The target is the hydrogenase maturation factor HypA from an Acidobacteriota bacterium.

Target sequence: MEPWIQEFKLHELSIVSSVLDQLDELKKQHEGAVFSKVGLRVGELAGVDVDCLRFGFEAVVKDTHWERLALEIEQVPRRQRCPACSEEFRAENWATTCPKCGETETVVVAGQELEIAYVEVEE

Starting nanobody, numbered sequentially along the chain: QVQLVESGGGLVQAGGSLRLSCAASGSIRPSDVVGWYRQAPGKQRELVAAITYGGTGLYADSVKGRFTISRDNAKNTVYLQMNSLKPGDTAVYYCNLIRNLLRDSEEYWGQGTQVTVSS

All structures and effects on binding described here are computed predictions, and nothing has been measured.

We begin with V33M+L102F. The binder's Val33, in CDR1, rests on the target's Leu10, Leu13 and Ser14, and Leu102, in CDR3, on its Val19. Predicted affinity falls sharply. Both larger side chains reach more of the target, Met33 adding Ser17 and Phe102 adding Gln22, Leu114 and Ile116, but the binder's Tyr53 loses its hydrogen bond and packing with the target's Trp66. Extra bulk may disturb the fit elsewhere.

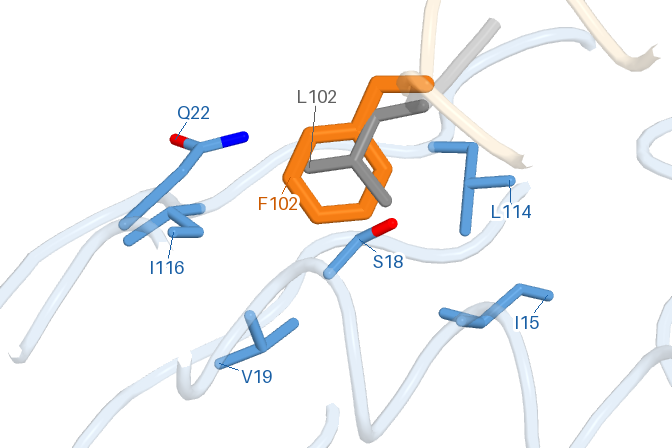
L102F near the target's Val19, Gln22 and Leu114, with the old side chain gray, the new one orange and target residues blue. Only one of the repeated predictions is pictured each time, with dashes for its possible hydrogen bonds; the text counts only contacts that most of the models share.

The starting design remains the parent for T52R+R103K+E107N. Thr52, in CDR2, touches the target's Leu13, Arg103 forms a salt bridge with its Glu115, and Glu107 lies near its like-charged Glu7. Predicted affinity falls. Arg52 and Asn107 hydrogen-bond to the target's Ser17 and Glu7, respectively, but Lys103 finds no stable partner and the binder's Tyr53 slips off Ser17 and Leu20. The new bonds apparently cannot cover those losses.

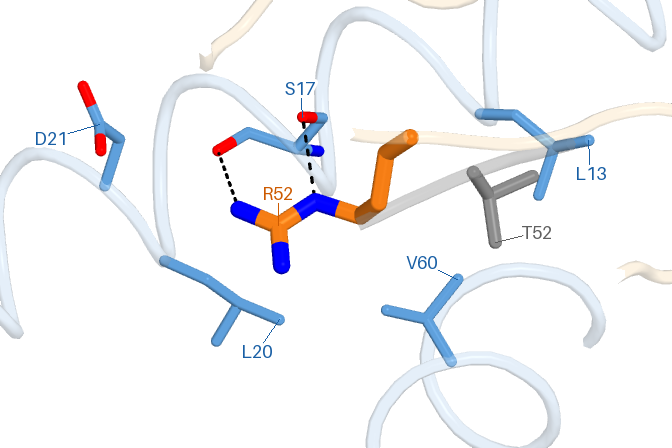
T52R beside the target's Leu13, Ser17 and Leu20.

L102I+R103M alters the neighbors that meet the target's Val19 and Glu115. Here predicted affinity drops. Ile102 makes no lasting contact, Met103 trades the salt bridge for packing on the target's Leu114, and the binder's Asn100 loses its hydrogen bond to Ser14. CDR3 seems less securely seated.

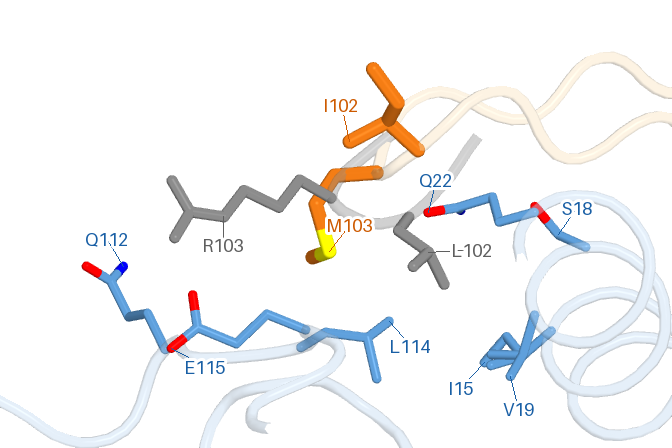
L102I+R103M with the target's Val19, Leu114 and Glu115.

Next comes Y53D+N100G+S105D. Tyr53, in CDR2, lies against the target's Ser17, Leu20, Asp24, Val60 and Trp66, hydrogen-bonding to Asp24 and Trp66. In CDR3, Asn100 bonds to the target's Ser14 and, through a backbone hydrogen bond, Ser18, while Ser105 grazes its His11. The result is a steep fall in predicted affinity. The pose shifts, Asp53 holds nothing, and Gly100 and Asp105 only brush the surface. Two likely anchors have gone at once, and an aspartate is a poor neighbor for the target's Asp24.

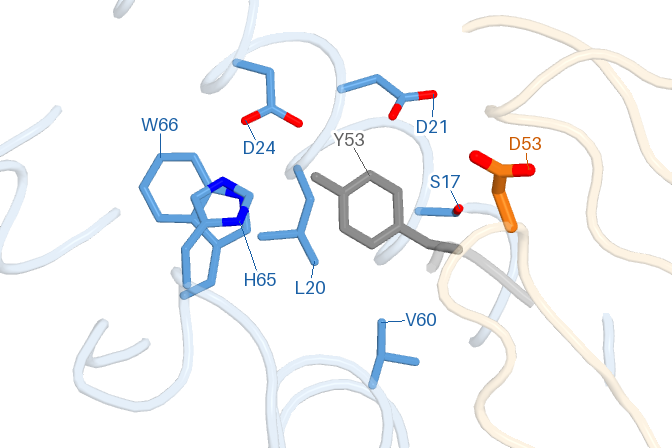
Y53D among the target's Leu20, Asp24, Val60 and Trp66.

S31T+S105T adds a methyl group to Ser31, which sits in CDR1 against the target's Ser17 and Asp21, and to Ser105, at the edge of its His11. Predicted affinity falls. Thr31 keeps only Asp21, Thr105 remains peripheral, and the binder's Tyr53 gains a backbone hydrogen bond with Ser17. These small shifts do not clearly explain the result.

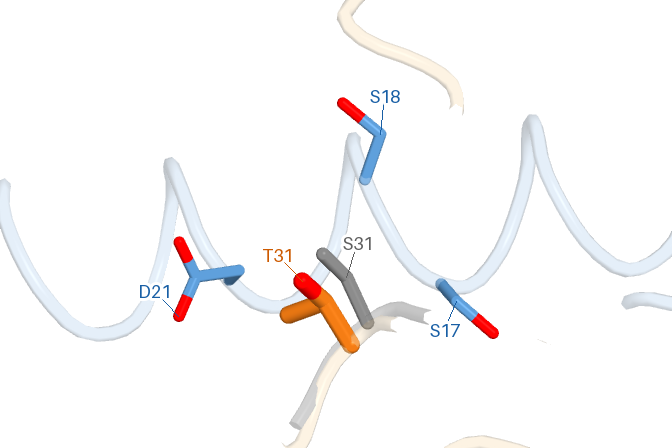
S31T next to the target's Ser17 and Asp21.

Y53K+R103W replaces the tyrosine lying by the target's Leu20 and Trp66 and the arginine paired with its Glu115. Predicted affinity falls a long way. In a shifted pose, Lys53 forms a salt bridge with the target's Asp21, Trp103 has no steady partner, and the binder's Ser31 loses its contacts. An ion pair is probably a poor exchange for a well-packed ring, though the substitution at 103 may share the cost.

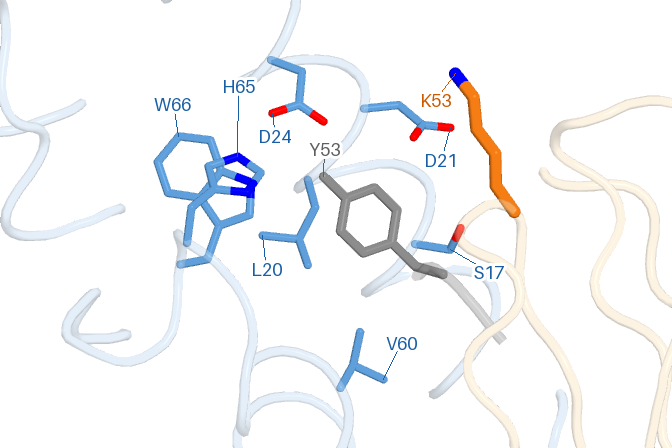
Y53K with the target's Leu20, Asp21, Asp24 and Trp66.

In T56G+L101N, CDR2's Thr56 has no regular target contact and CDR3's Leu101 only skims the target's Ser18. Predicted affinity rises, and this variant becomes the parent. Asn101 makes a backbone hydrogen bond with the target's Gln22, and the binder's Leu102 now packs against Ser18. A polar residue plausibly suits this lightly buried spot, although Gly56, still out of contact, could help through loop shape.

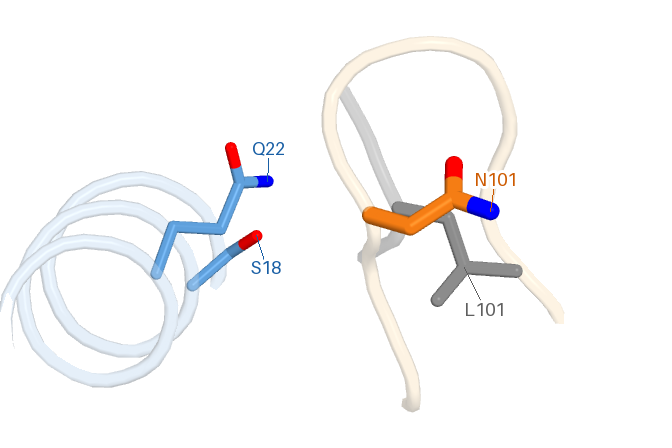
L101N beside the target's Ser18 and Gln22.

A50T+L102I follows. Ala50, in CDR2, just reaches the target's Leu10, and in this parent Leu102 nestles among its Ile15, Ser18, Val19, Leu114 and Ile116. Predicted affinity declines. Thr50 adds little, while Ile102 gives up Ile15 and Ser18 and picks up Gln22. This largely hydrophobic patch may prefer leucine's shape to a side chain that branches nearer the backbone.

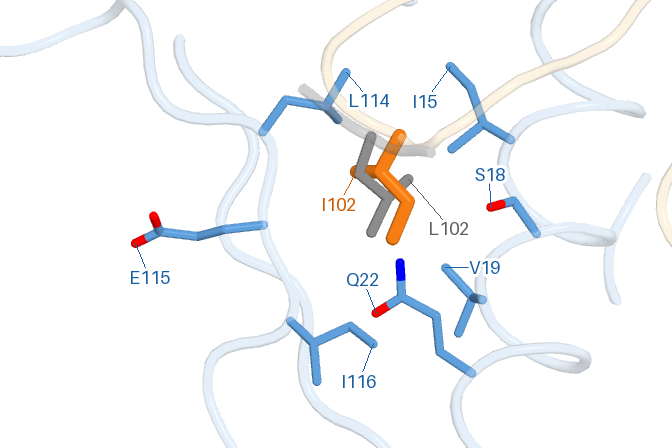
L102I among the target's Ile15, Ser18, Val19 and Gln22.

With G54K+L58F+S105I, only CDR2's Leu58 starts with a steady contact, on the target's Leu13. Predicted affinity is essentially unchanged, so the parent stays. Phe58 moves onto the target's Phe8, Ala59 and Val60, while Lys54 and Ile105 hardly meet the surface. One hydrophobic contact seems simply to replace another.

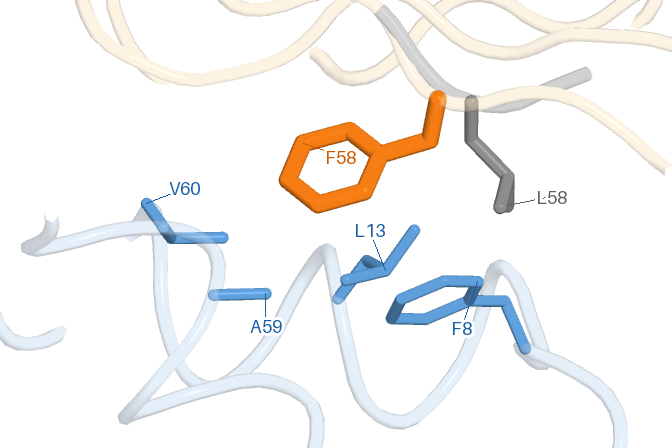
L58F with the target's Phe8, Leu13, Ala59 and Val60.

S31T+N100Y changes the serine against the target's Ser17 and Asp21 and the asparagine bonded to its Ser14 and Ser18. A large fall in predicted affinity follows. Thr31 keeps both contacts. Tyr100 spreads from the target's His11 to Leu114 but makes neither hydrogen bond, and the binder's Leu102 loses Ile15 and Ser18. The ring probably crowds a site better served by a small polar group.

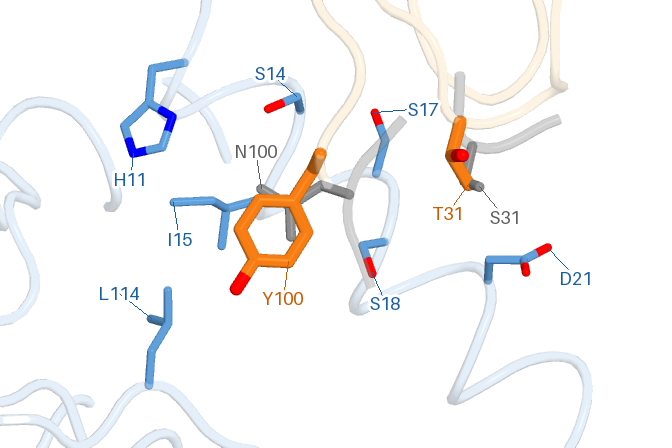
S31T+N100Y along the target's Ser14, Ser17, Ser18 and Asp21.

S31R+Y53F+L102K involves Ser31 by the target's Asp21, Tyr53 with its bonds to Asp24 and Trp66, and Leu102 in the patch around Val19. Predicted affinity falls heavily. The complex cannot be modelled reliably, so explanations are tentative, but phenylalanine lacks the bonding hydroxyl and lysine brings charge to a hydrophobic site.

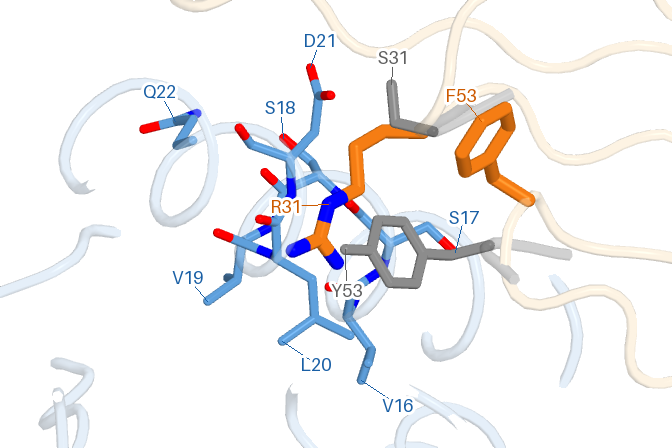
S31R+Y53F laid onto the parent's pose, near the target's Ser17, Leu20 and Asp21.

The next step is T52V+S105E, where Thr52 touches the target's Leu13 and Ser105 has no consistent partner. Predicted affinity rises, and both substitutions are carried forward. Val52 packs on the target's Val60 as well as Leu13, and Glu105 hydrogen-bonds to its His11. Either could be responsible: a methyl in place of a hydroxyl suits hydrophobic neighbors, and glutamate has the reach that serine lacks.

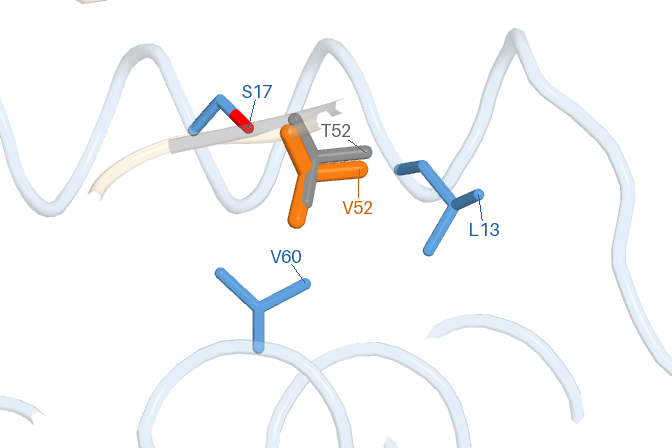
T52V against the target's Leu13 and Val60.

L58G+Y59L removes the side chain resting on the target's Leu13 and replaces its CDR2 neighbor, which has no steady contact. Predicted affinity holds about level, and the parent is retained. Both new residues merely brush the target's N-terminal stretch, while the binder's Ser31 gains packing on Ser17 and Glu105 a hydrogen bond to Ser14. Leu58 appears dispensable here, unless those gains mask its loss.

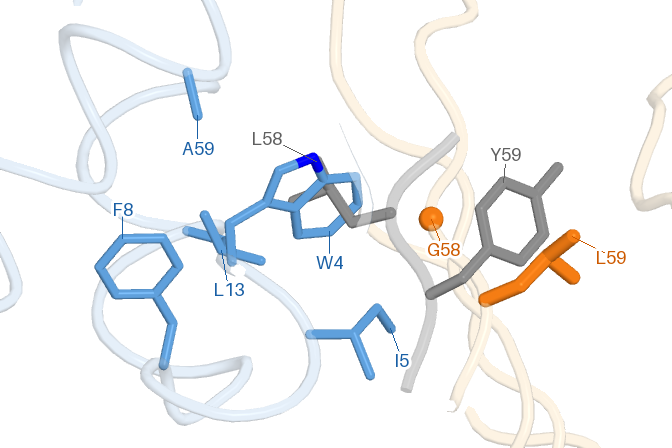
L58G+Y59L near the target's Trp4, Ile5 and Leu13.

In V34T+G57T+I98E, Val34 of CDR1 and Gly57 of CDR2 make no stable contact, while Ile98 of CDR3 packs on the target's Leu10 and Ser14. Predicted affinity rises, giving a new parent. Glu98 keeps both contacts, Thr34 grazes Leu10 and Thr57 stays clear. In the binder's framework, Tyr37 now hydrogen-bonds to the Leu10 backbone and Leu47 gains the target's Phe8 and Lys9, while the CDRs give up some packing on Leu13, Ile15 and Asp21. Better framework seating may explain the rise, but no single substitution can be credited.

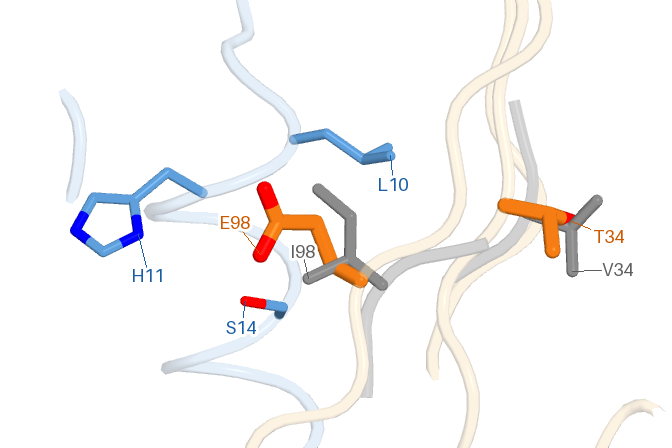
V34T+I98E beside the target's Leu10, His11 and Ser14.

V52T+L58F+E98V acts on Val52, against the target's Leu13 and Val60, Leu58, now against its Phe8, Leu13 and Ala59, and Glu98, against its Leu10 and Ser14. Predicted affinity drops steeply. Thr52 loses Val60, Phe58 exchanges Phe8 for Val60, and Val98 keeps the same partners. The framework's bond to Leu10 and packing on Lys9 disappear, suggesting that the recent seating has been undone.

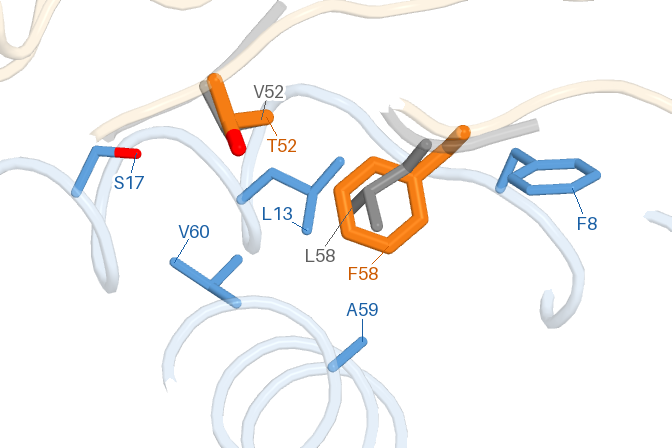
V52T+L58F with the target's Phe8, Leu13, Ala59 and Val60.

For T34Y+V52D, the old residues are a threonine just touching the target's Leu10 and the valine on its Leu13 and Val60. The fall in predicted affinity is large, and no dependable pose emerges. A carboxylate between hydrophobic side chains should be costly, and a bulky tyrosine at 34 could disturb the nanobody's own packing.

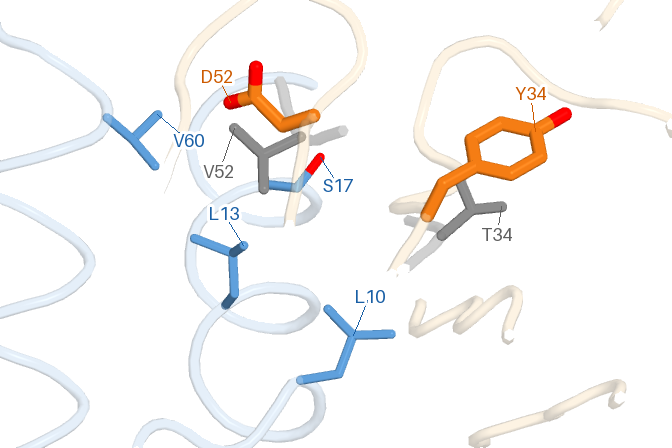
T34Y+V52D near the target's Leu10, Leu13 and Val60.

L58E+L102F replaces two leucines, one on the target's Phe8, Leu13 and Ala59, the other in its Val19 patch. Predicted affinity falls sharply. Glu58 scarcely reaches Ala59, Phe102 loses Ile15, Ser18 and Ile116 while gaining Gln22, and the framework lets go of Phe8, Lys9 and the Leu10 backbone. Since glycine was tolerated at 58 in an earlier parent, charge there or bulk at 102 seems a likelier cause than the missing Leu58 side chain.

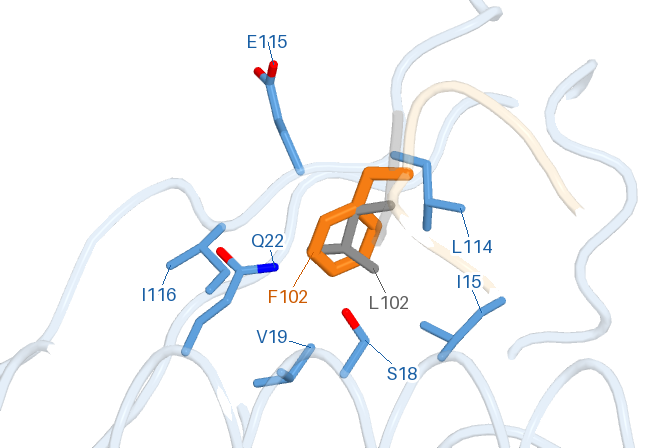
L102F among the target's Ile15, Val19, Gln22 and Ile116.

G35E+L102E puts acids in place of CDR1's Gly35, which lightly touches the target's Leu10, and Leu102, in the Val19 patch. Predicted affinity falls far, with no trustworthy model of the complex. Both charges would face hydrophobic surface, and position 35 may have little room for a side chain.

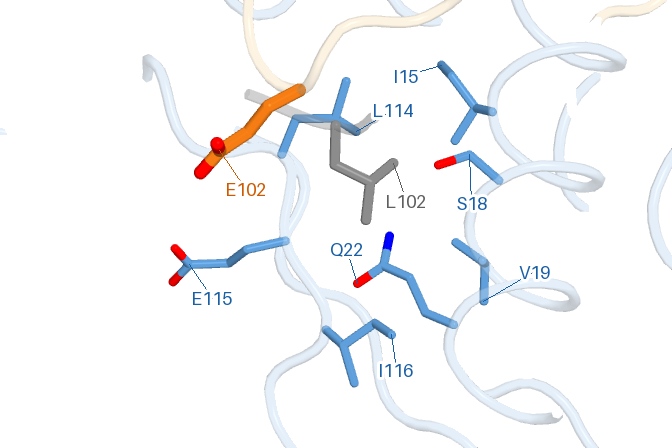
L102E with the target's Ile15, Val19, Leu114 and Ile116.

The best design is therefore the parent made by V34T+G57T+I98E, which also carries T56G+L101N and T52V+S105E. Its modelled interface is confident, and its predicted affinity is far above that of the start.

Final sequence: QVQLVESGGGLVQAGGSLRLSCAASGSIRPSDVTGWYRQAPGKQRELVAAIVYGGGTLYADSVKGRFTISRDNAKNTVYLQMNSLKPGDTAVYYCNLERNNLRDEEEYWGQGTQVTVSS

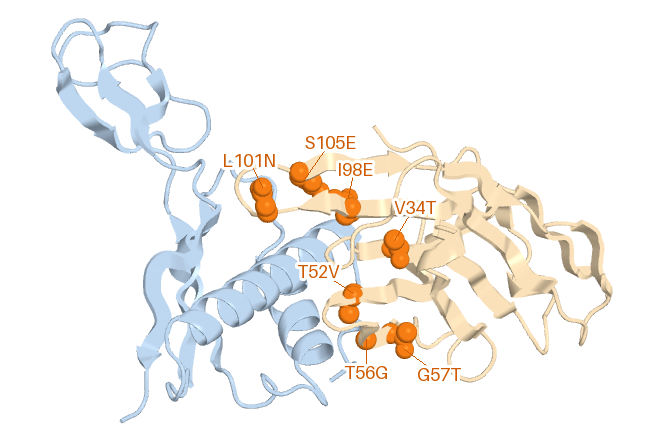
The final complex, with the target pale blue, the binder pale orange and side chains that differ from the start as orange spheres.

The predictions favor a binder that follows the target's helix from Leu10 to Asp24, matching hydrophobic patches with well-fitting side chains and polar residues with hydrogen bonds. Substitutions always came in groups, so each preference is an inference. The binder's Tyr53, Asn100 and Leu102 appear to carry the interface, since every variant replacing one has lower predicted affinity. Position 53 wants a ring with a hydroxyl for the target's Leu20, Asp24 and Trp66, position 100 a small polar side chain for Ser14 and Ser18, and position 102 a leucine for the patch around Val19.

Supporting these, the models favor Val52 against the target's Leu13 and Val60, Asn101 by its Gln22, Glu105 by its His11, and a seating that brings framework Tyr37 and Leu47 onto its Phe8 to Leu10, as seen with Thr34, Thr57 and Glu98. Position 58 is more forgiving, at least of uncharged residues. They disfavor charge at 35, 52, 53 and 102, extra bulk at 100 and 102, and any gain in contact that displaces an existing anchor.